# Mutating a nanobody against a yeast J domain

The target was the J domain of DnaJ-like protein 1 from Saccharomyces cerevisiae.

Target sequence: DTEYYDLLGVSTTASSIEIKKAYRKKSIQEHPDKNPNDPTATERFQAISEAYQVLGDDDLRAKYDKYGRK

Starting nanobody, numbered sequentially along the chain: QVQLQESGGGLVQPGGSLRLSCAASGFTFSYRVMRWYRQAPGEEREFVAFIIIRIGLTNYADSVKGRFTISRDNGKNTLYLQMNSLKPEDTAVYFCVAKGVDGSDSWGQGTQVTVSS

Folding the sequences together gives this model.
């Protein structure tokens, strides 16, 4: 399952530093303020944020990678 | 601002059940990773369960797997923890926790669960 990695545009082996950098880049690019005429901008921004909530936390990332689904 | 209010704690006999609730506001609930933690007296806070609200993906601490179920109601912005087959070892203050968009955690005030005969 690589959905969150795909959303951030990083490898599944990305370091914590790479993940943080990717999140910063994606959040700027997809911010609703930068995309005022796009009705899907808020939803995409929130999806990117959700990915970082998981991948940006070492414990949550480990749980997502190993056993994250019911 | 993020607000989390737990409820549903109480005194219960071993083998009993409780359902905890966490009313959430101040953020978009459907795009959050939400968790339950617990803390017994003199102990560190212990992970219990998480749910990725949007997709329903869940994970549990081994100590509660098969006994506890994390769930949510998006229409009510409410997180739940169904606790079955309770043991004295489950006695703790249970906290609702929301992961922030910046990686920080927001914690509720907690609700006491006491399992005693």

All structures and binding effects described here were computed, not measured.

1. Binding after R54N+G103Y was predicted to be far worse than that of the parent, meaning the best design so far (here the starting nanobody). Binder Arg54, in CDR2, had formed salt bridges with target Glu3 and Glu50, while Gly103 in CDR3 only grazed target Tyr52. The variant could not be placed reliably on the target. A short, neutral asparagine cannot replace those salt bridges, although the bulky new tyrosine may also have interfered. The parent was kept.

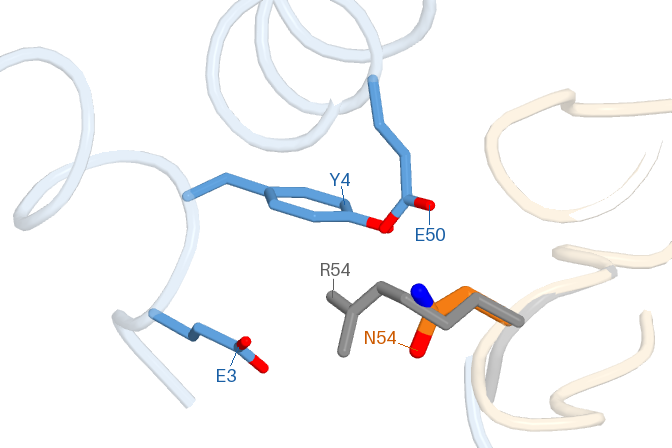
R54N overlaid on the parent's pose near target Glu3, Tyr4 and Glu50, with the old side chain gray, the new one orange and target residues blue. Here and below, any dashes link polar atoms that lie close in one sampled model; the text goes by what most predictions agree on, which may be fewer bonds.

2. Variant R32F+T58S had sharply decreased predicted affinity relative to the parent and was discarded. Arg32 in CDR1 had only brushed target Gln53, and Thr58 in CDR2 had no stable contact. The variant gave no dependable model of the complex, and the parent's sparse contacts at these positions did not explain the loss.

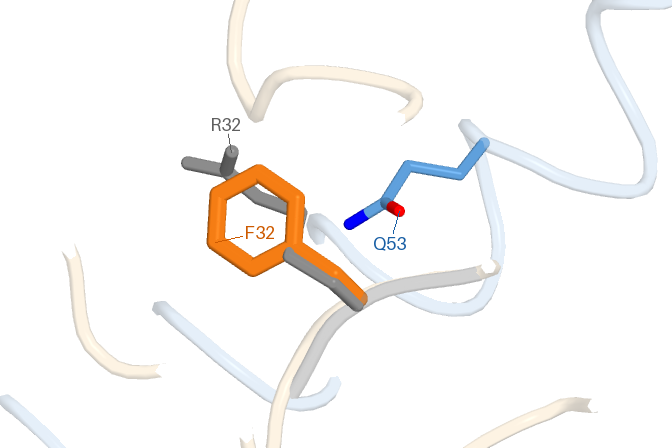
R32F overlaid on the parent's pose beside target Gln53.

3. Predicted affinity following R32S+L57S+V101I turned out much lower, and the parent was retained. Val101 in CDR3 had packed against target Ser49 and made a backbone hydrogen bond to target Tyr23. Binder Arg32 and Leu57 (CDR2) had lightly touched target Gln53 and Gly68, respectively. No binding geometry could be assigned with confidence. Isoleucine may have been too large for the valine's site, but the removal of Arg32, shared with step 2, was also a candidate.

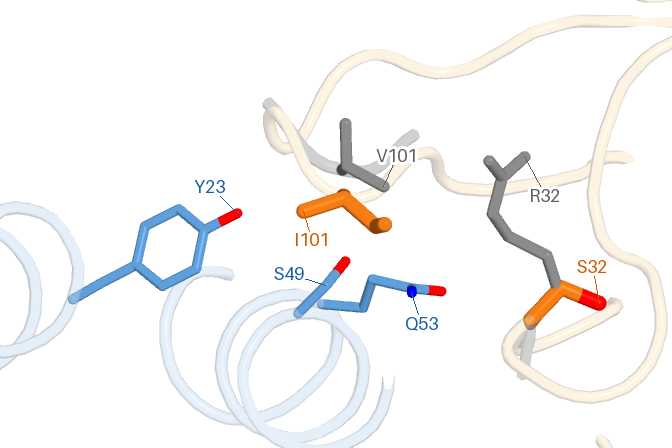
V101I and R32S overlaid on the parent's pose, with target Tyr23, Ser49 and Gln53.

4. Binding after S30R was predicted to be better than that of the parent. Ser30 in CDR1 had just reached target Glu50, and the arginine made glancing contact with both Glu43 and Glu50 of the target. A positive charge near two carboxylates plausibly helped, even without a salt bridge. Elsewhere, binder Tyr31, Lys99 and Val101 gained packing against target Glu50, Leu60 and Tyr23, respectively. Binder Phe47 and Ile52 lost their respective contacts with target Lys63 and Tyr4, and the backbone hydrogen bond of Val101 disappeared. S30R was carried forward.

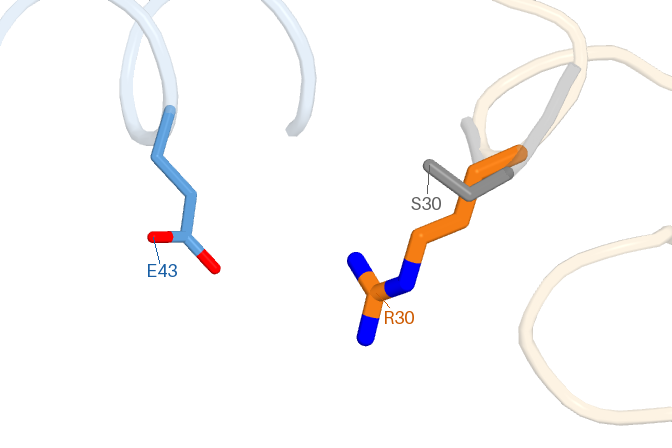
S30R beside target Glu43.

5. Variant V33Y showed a large decrease in computed affinity and was dropped. Val33 in CDR1 had hydrogen-bonded through its backbone to target Gln53 while resting against target Leu60. The variant had no well-defined bound position. With the backbone held so close to the target, there was probably room for a small aliphatic side chain but not for a phenol ring.

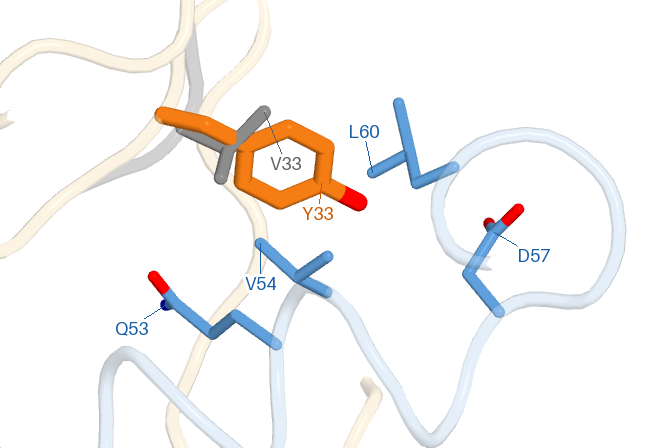
V33Y among target Gln53, Val54, Asp57 and Leu60.

6. Modelled affinity following R32N+N59A turned out far lower, so neither mutation was kept. Binder Asn32 skimmed target Gln53 as the arginine had. In CDR2, Ala59 lost the asparagine's hydrogen bond to target Lys63 but still packed against it, and also met target Tyr67. Binder Tyr31 and Ile52 lost packing against target Glu50, binder Val33 exchanged target Leu60 for Val54, and binder Arg35 and Phe47 picked up target Leu60 and Lys63, respectively. The missing hydrogen bond may have mattered. Alternatively, Arg32 may have supported the shape of CDR1, which would also fit steps 2 and 3.

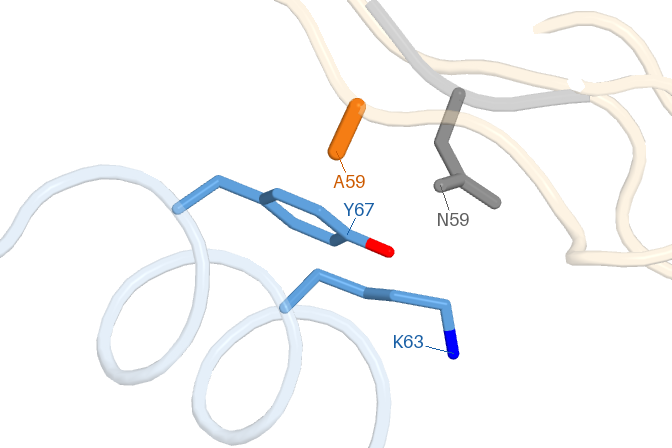
N59A beside target Lys63 and Tyr67.

7. Binding after T28S+R54Y was predicted to be much worse than that of the parent, which stayed in place. Thr28 in CDR1 had both packed against and hydrogen-bonded to target Gln46, and binder Arg54 had paired with target Glu50. No trustworthy pose emerged for the variant. Serine preserves a hydroxyl, whereas tyrosine removes a charge facing an acidic patch, so R54Y seemed the likelier cause, though it was not tested alone.

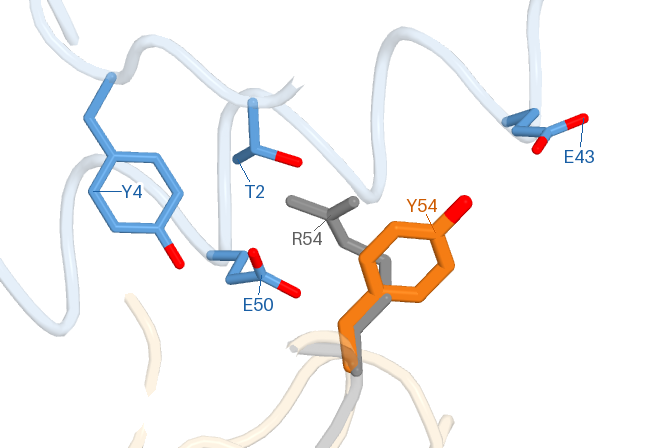
R54Y overlaid on the parent's pose, with target Thr2, Tyr4, Glu43 and Glu50.

8. Variant Y31F+D102E+S104G had increased predicted affinity relative to the parent. In CDR1, Phe31 replaced the tyrosine's hydrogen bond to target Glu43 with packing. It kept the contacts with target Gln46, Ala47 and Glu50 and the backbone hydrogen bond to target Gln53, so the hydroxyl appeared dispensable. In CDR3, Asp102 had formed a salt bridge with target Arg24, whereas Glu102 lay against target Tyr23. Binder position 104 made no lasting contact in either form. Binder Arg30 gained a salt bridge with target Glu43, perhaps because the hydroxyl no longer occupied that carboxylate, and Ile55 in CDR2 gained packing against target Tyr4. The contributions of the three mutations could not be separated, and all were carried forward.

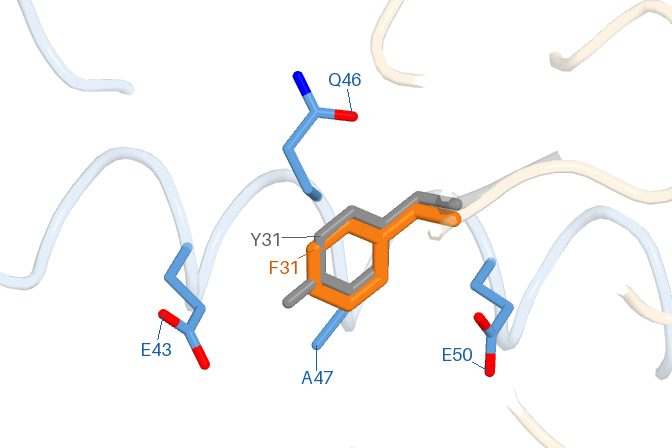
Y31F among target Glu43, Gln46, Ala47 and Glu50.

9. Predicted affinity following N59H turned out essentially unchanged, and the parent was retained. Asparagine and histidine at this CDR2 position both packed against target Lys63, suggesting that either medium-sized polar side chain could supply the contact.

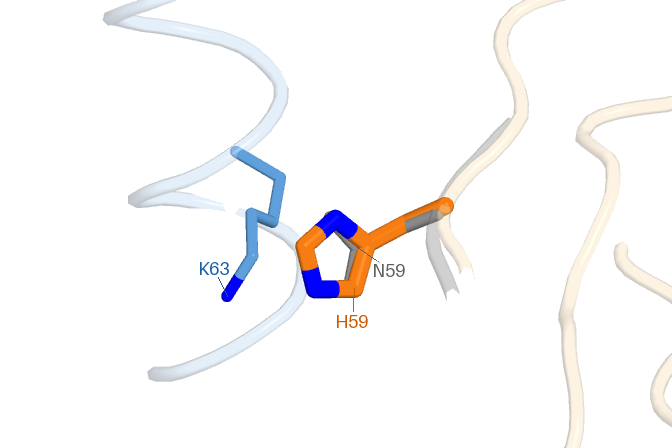
N59H beside target Lys63.

10. Computed binding after R32W+I55W+K99R was far worse than that of the parent. Binder Ile55 had nestled against target Tyr4, Tyr64 and Arg69. Lys99 in CDR3 had lain along target Gln53, Asp57 and Leu60, forming a salt bridge with the aspartate, while binder Arg32 still only grazed Gln53. The variant's placement was uncertain. Tryptophan may have crowded the site of Ile55, arginine may have fitted poorly in place of Lys99 despite keeping the charge, or the loss of Arg32 may have mattered again. All three mutations were discarded.

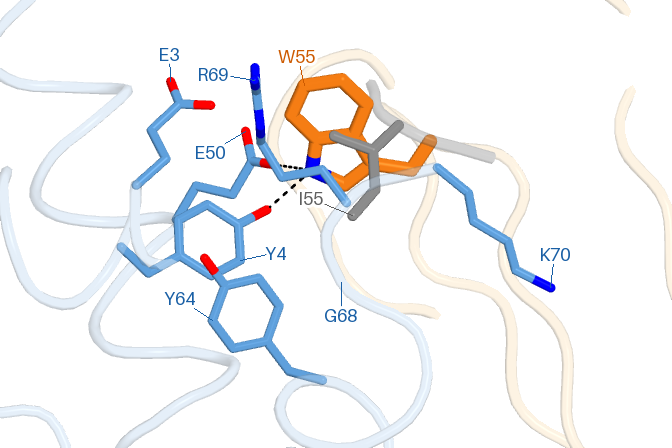
I55W with nearby target residues, including Tyr4, Tyr64 and Arg69.

11. Variant R54Y+V101N had greatly decreased predicted affinity and was set aside. Binder Arg54 had bridged target Glu3 and Glu50, despite lying near the like charge of target Arg69. Binder Val101 had packed against target Tyr23, Ser49 and Gln53. No reliable complex was obtained. Either removing the charge pairs or putting a polar amide in place of the nonpolar valine could have been responsible.

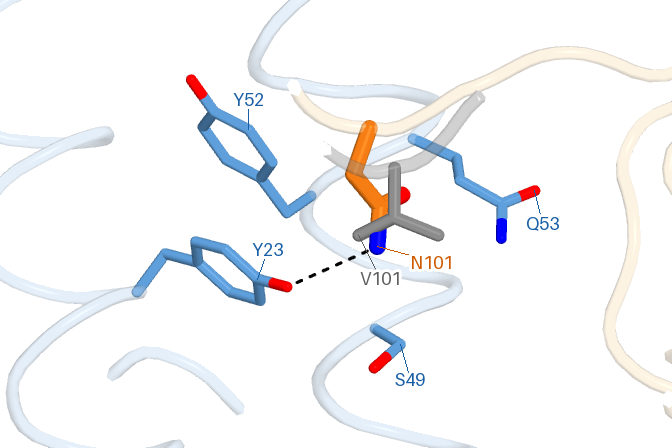
V101N among target Tyr23, Ser49, Tyr52 and Gln53.

12. Modelled affinity following F31L+R35S+N59R turned out lower, and the parent was kept. Binder Leu31 retained packing against target Gln46 and the backbone bond to Gln53, but lost the ring's contacts with target Glu43, Ala47 and Glu50. In CDR1, R35S removed a salt bridge to target Asp57. Binder Arg59 packed against target Lys63 and Tyr67 and hydrogen-bonded to the target backbone at Tyr67 and Gly68. The nanobody shifted, bringing its Tyr37 into packing and hydrogen-bonding contact with target Asp59 and moving its Val33 from target Leu60 to Val54. Binder Arg30 and Phe50 lost their respective contacts with target Glu43 and Lys63. The new interactions apparently did not repay the losses, most of which fell in CDR1.

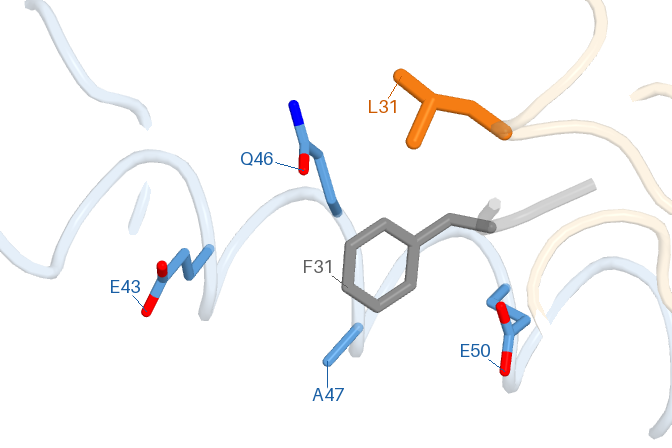
F31L among target Glu43, Gln46, Ala47 and Glu50.

13. Binding after K99L was predicted to be worse than that of the parent, so the lysine stayed. The leucine still touched target Gln53 but lost the salt bridge to target Asp57 and the packing against Asp57 and Leu60. Binder Val101 also parted from target Ser49, and new contacts from binder Leu57 and Asn59 to target Lys63 did not compensate. This single mutation suggested that the site favored a long side chain ending in a positive charge over a purely hydrophobic one.

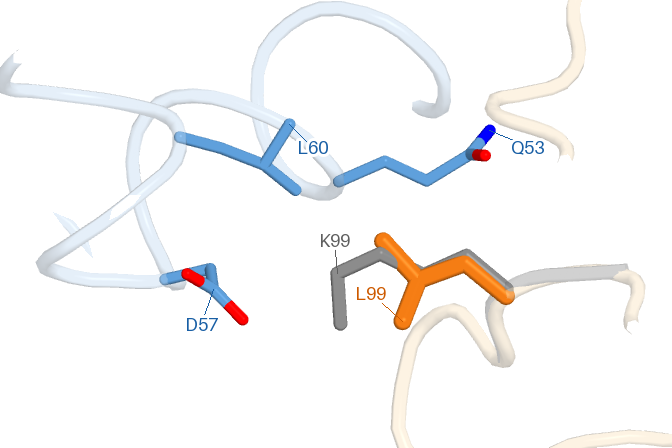
K99L beside target Gln53, Asp57 and Leu60.

14. Variant I52W+V101Q showed a steep decrease in computed affinity and was not retained. Ile52 in CDR2 had made a hydrophobic contact with target Val54, and binder Val101 had sat against target Tyr23, Ser49 and Gln53. The variant could not be positioned with confidence. Both replacements were larger than the originals, so crowding at either site was plausible.

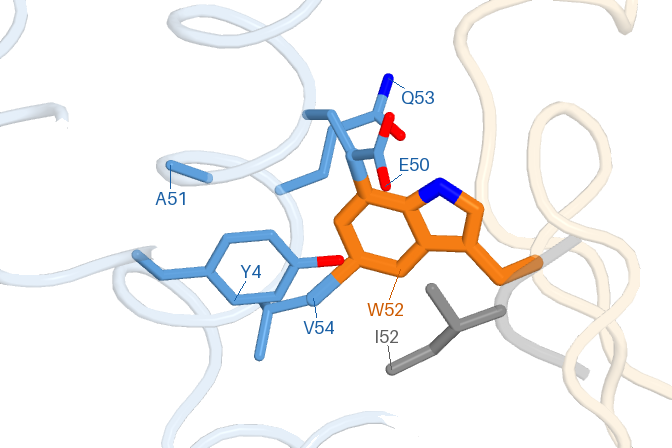
I52W among target Tyr4, Glu50, Ala51, Gln53 and Val54.

15. Predicted affinity following R30P+F50I+L57Y turned out much lower, leaving the parent unchanged. Binder Arg30 had paired with target Glu43. In CDR2, Phe50 had covered target Leu60 and Lys63, and Leu57 had leaned on target Tyr67. The variant had no convincing bound arrangement. Proline removed a charge and restricted the backbone, isoleucine removed an aromatic face, and tyrosine added bulk. Any of these might have contributed.

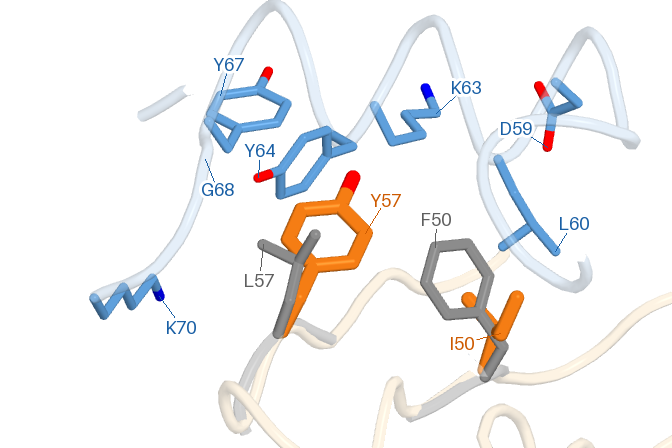
L57Y and F50I overlaid on the parent's pose, with target residues including Leu60, Lys63, Tyr64 and Tyr67.

16. Binding after T28Y+T58I was predicted to be better than that of the parent, and both mutations were kept. Binder Tyr28 gave up the threonine's hydrogen bond to target Gln46 but packed against both Gln46 and target Thr42. Binder position 58 had no persistent target contact before or after, and binder Phe31 lost its packing against target Glu50. The ring's broader reach along the target helix was a plausible source of the gain, although an indirect effect of Ile58 could not be excluded.

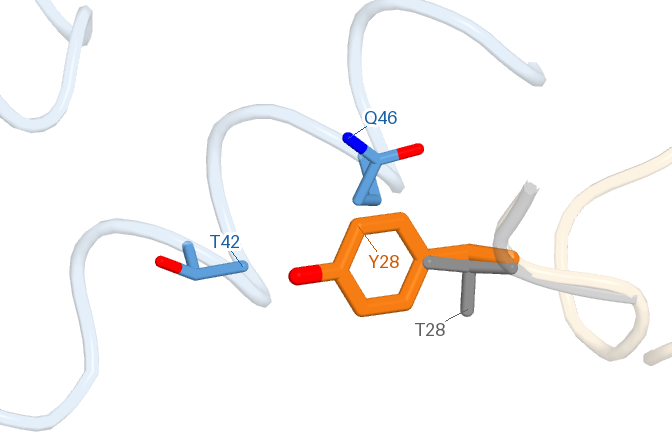
T28Y beside target Thr42 and Gln46.

The best design was the product of step 16. It carried T28Y+S30R+Y31F+T58I+D102E+S104G, had a confidently modelled interface, and was predicted to bind far better than the starting nanobody.

Final sequence: QVQLQESGGGLVQPGGSLRLSCAASGFYFRFRVMRWYRQAPGEEREFVAFIIIRIGLINYADSVKGRFTISRDNGKNTLYLQMNSLKPEDTAVYFCVAKGVEGGDSWGQGTQVTVSS

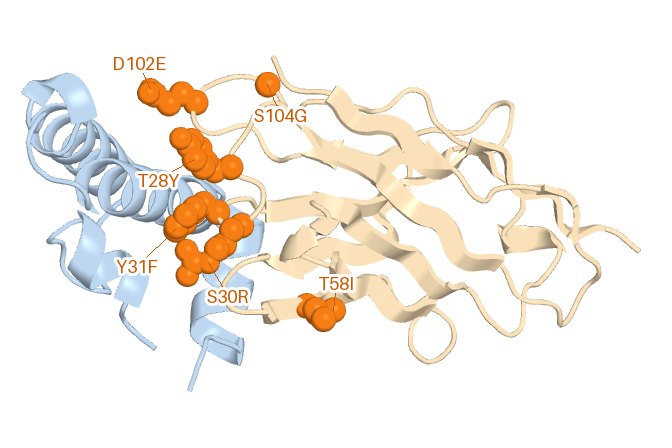
The final complex, with the target pale blue, the binder pale orange and the side chains that differ from the start shown as orange spheres.

Against this target, the predictions favored positive side chains facing the acidic residues of the helices. Binder Arg30 paired with target Glu43, binder Arg54 with target Glu3 and Glu50, and binder Arg35 and Lys99 with target Asp57. Single mutations supported this preference at positions 30 and 99, while the evidence at 35 and 54 came from combinations. Binder Glu102 supplied the reverse pairing, reaching target Arg24 in the final model.

The predictions also favored aromatic rings at binder positions 28 and 31, lying along the target helix from Thr42 to Ala47, with binder Phe50 retained over target Leu60 and Lys63. Aliphatic residues provided much of the remaining packing: binder Val33 on target Leu60, Ile52 on target Glu50 and Val54, Ile55 and Leu57 against the target's tyrosines, and Val101 on target Tyr23, Ser49 and Gln53. The binder backbone at positions 31 and 33 hydrogen-bonded to that same Gln53, and binder position 59 accepted asparagine or histidine.

The clearest changes to avoid in the binder, according to the predictions, were a bulky ring at position 33 and an uncharged leucine at 99. Variants with tryptophan at 52 or 55, or with any tested replacement of Arg32, Arg54, Leu57 or Val101, were also strongly disfavored, though these mutations always came with others. Arg32 hardly met the target, so a lack of contacts was no assurance that a residue could be safely changed.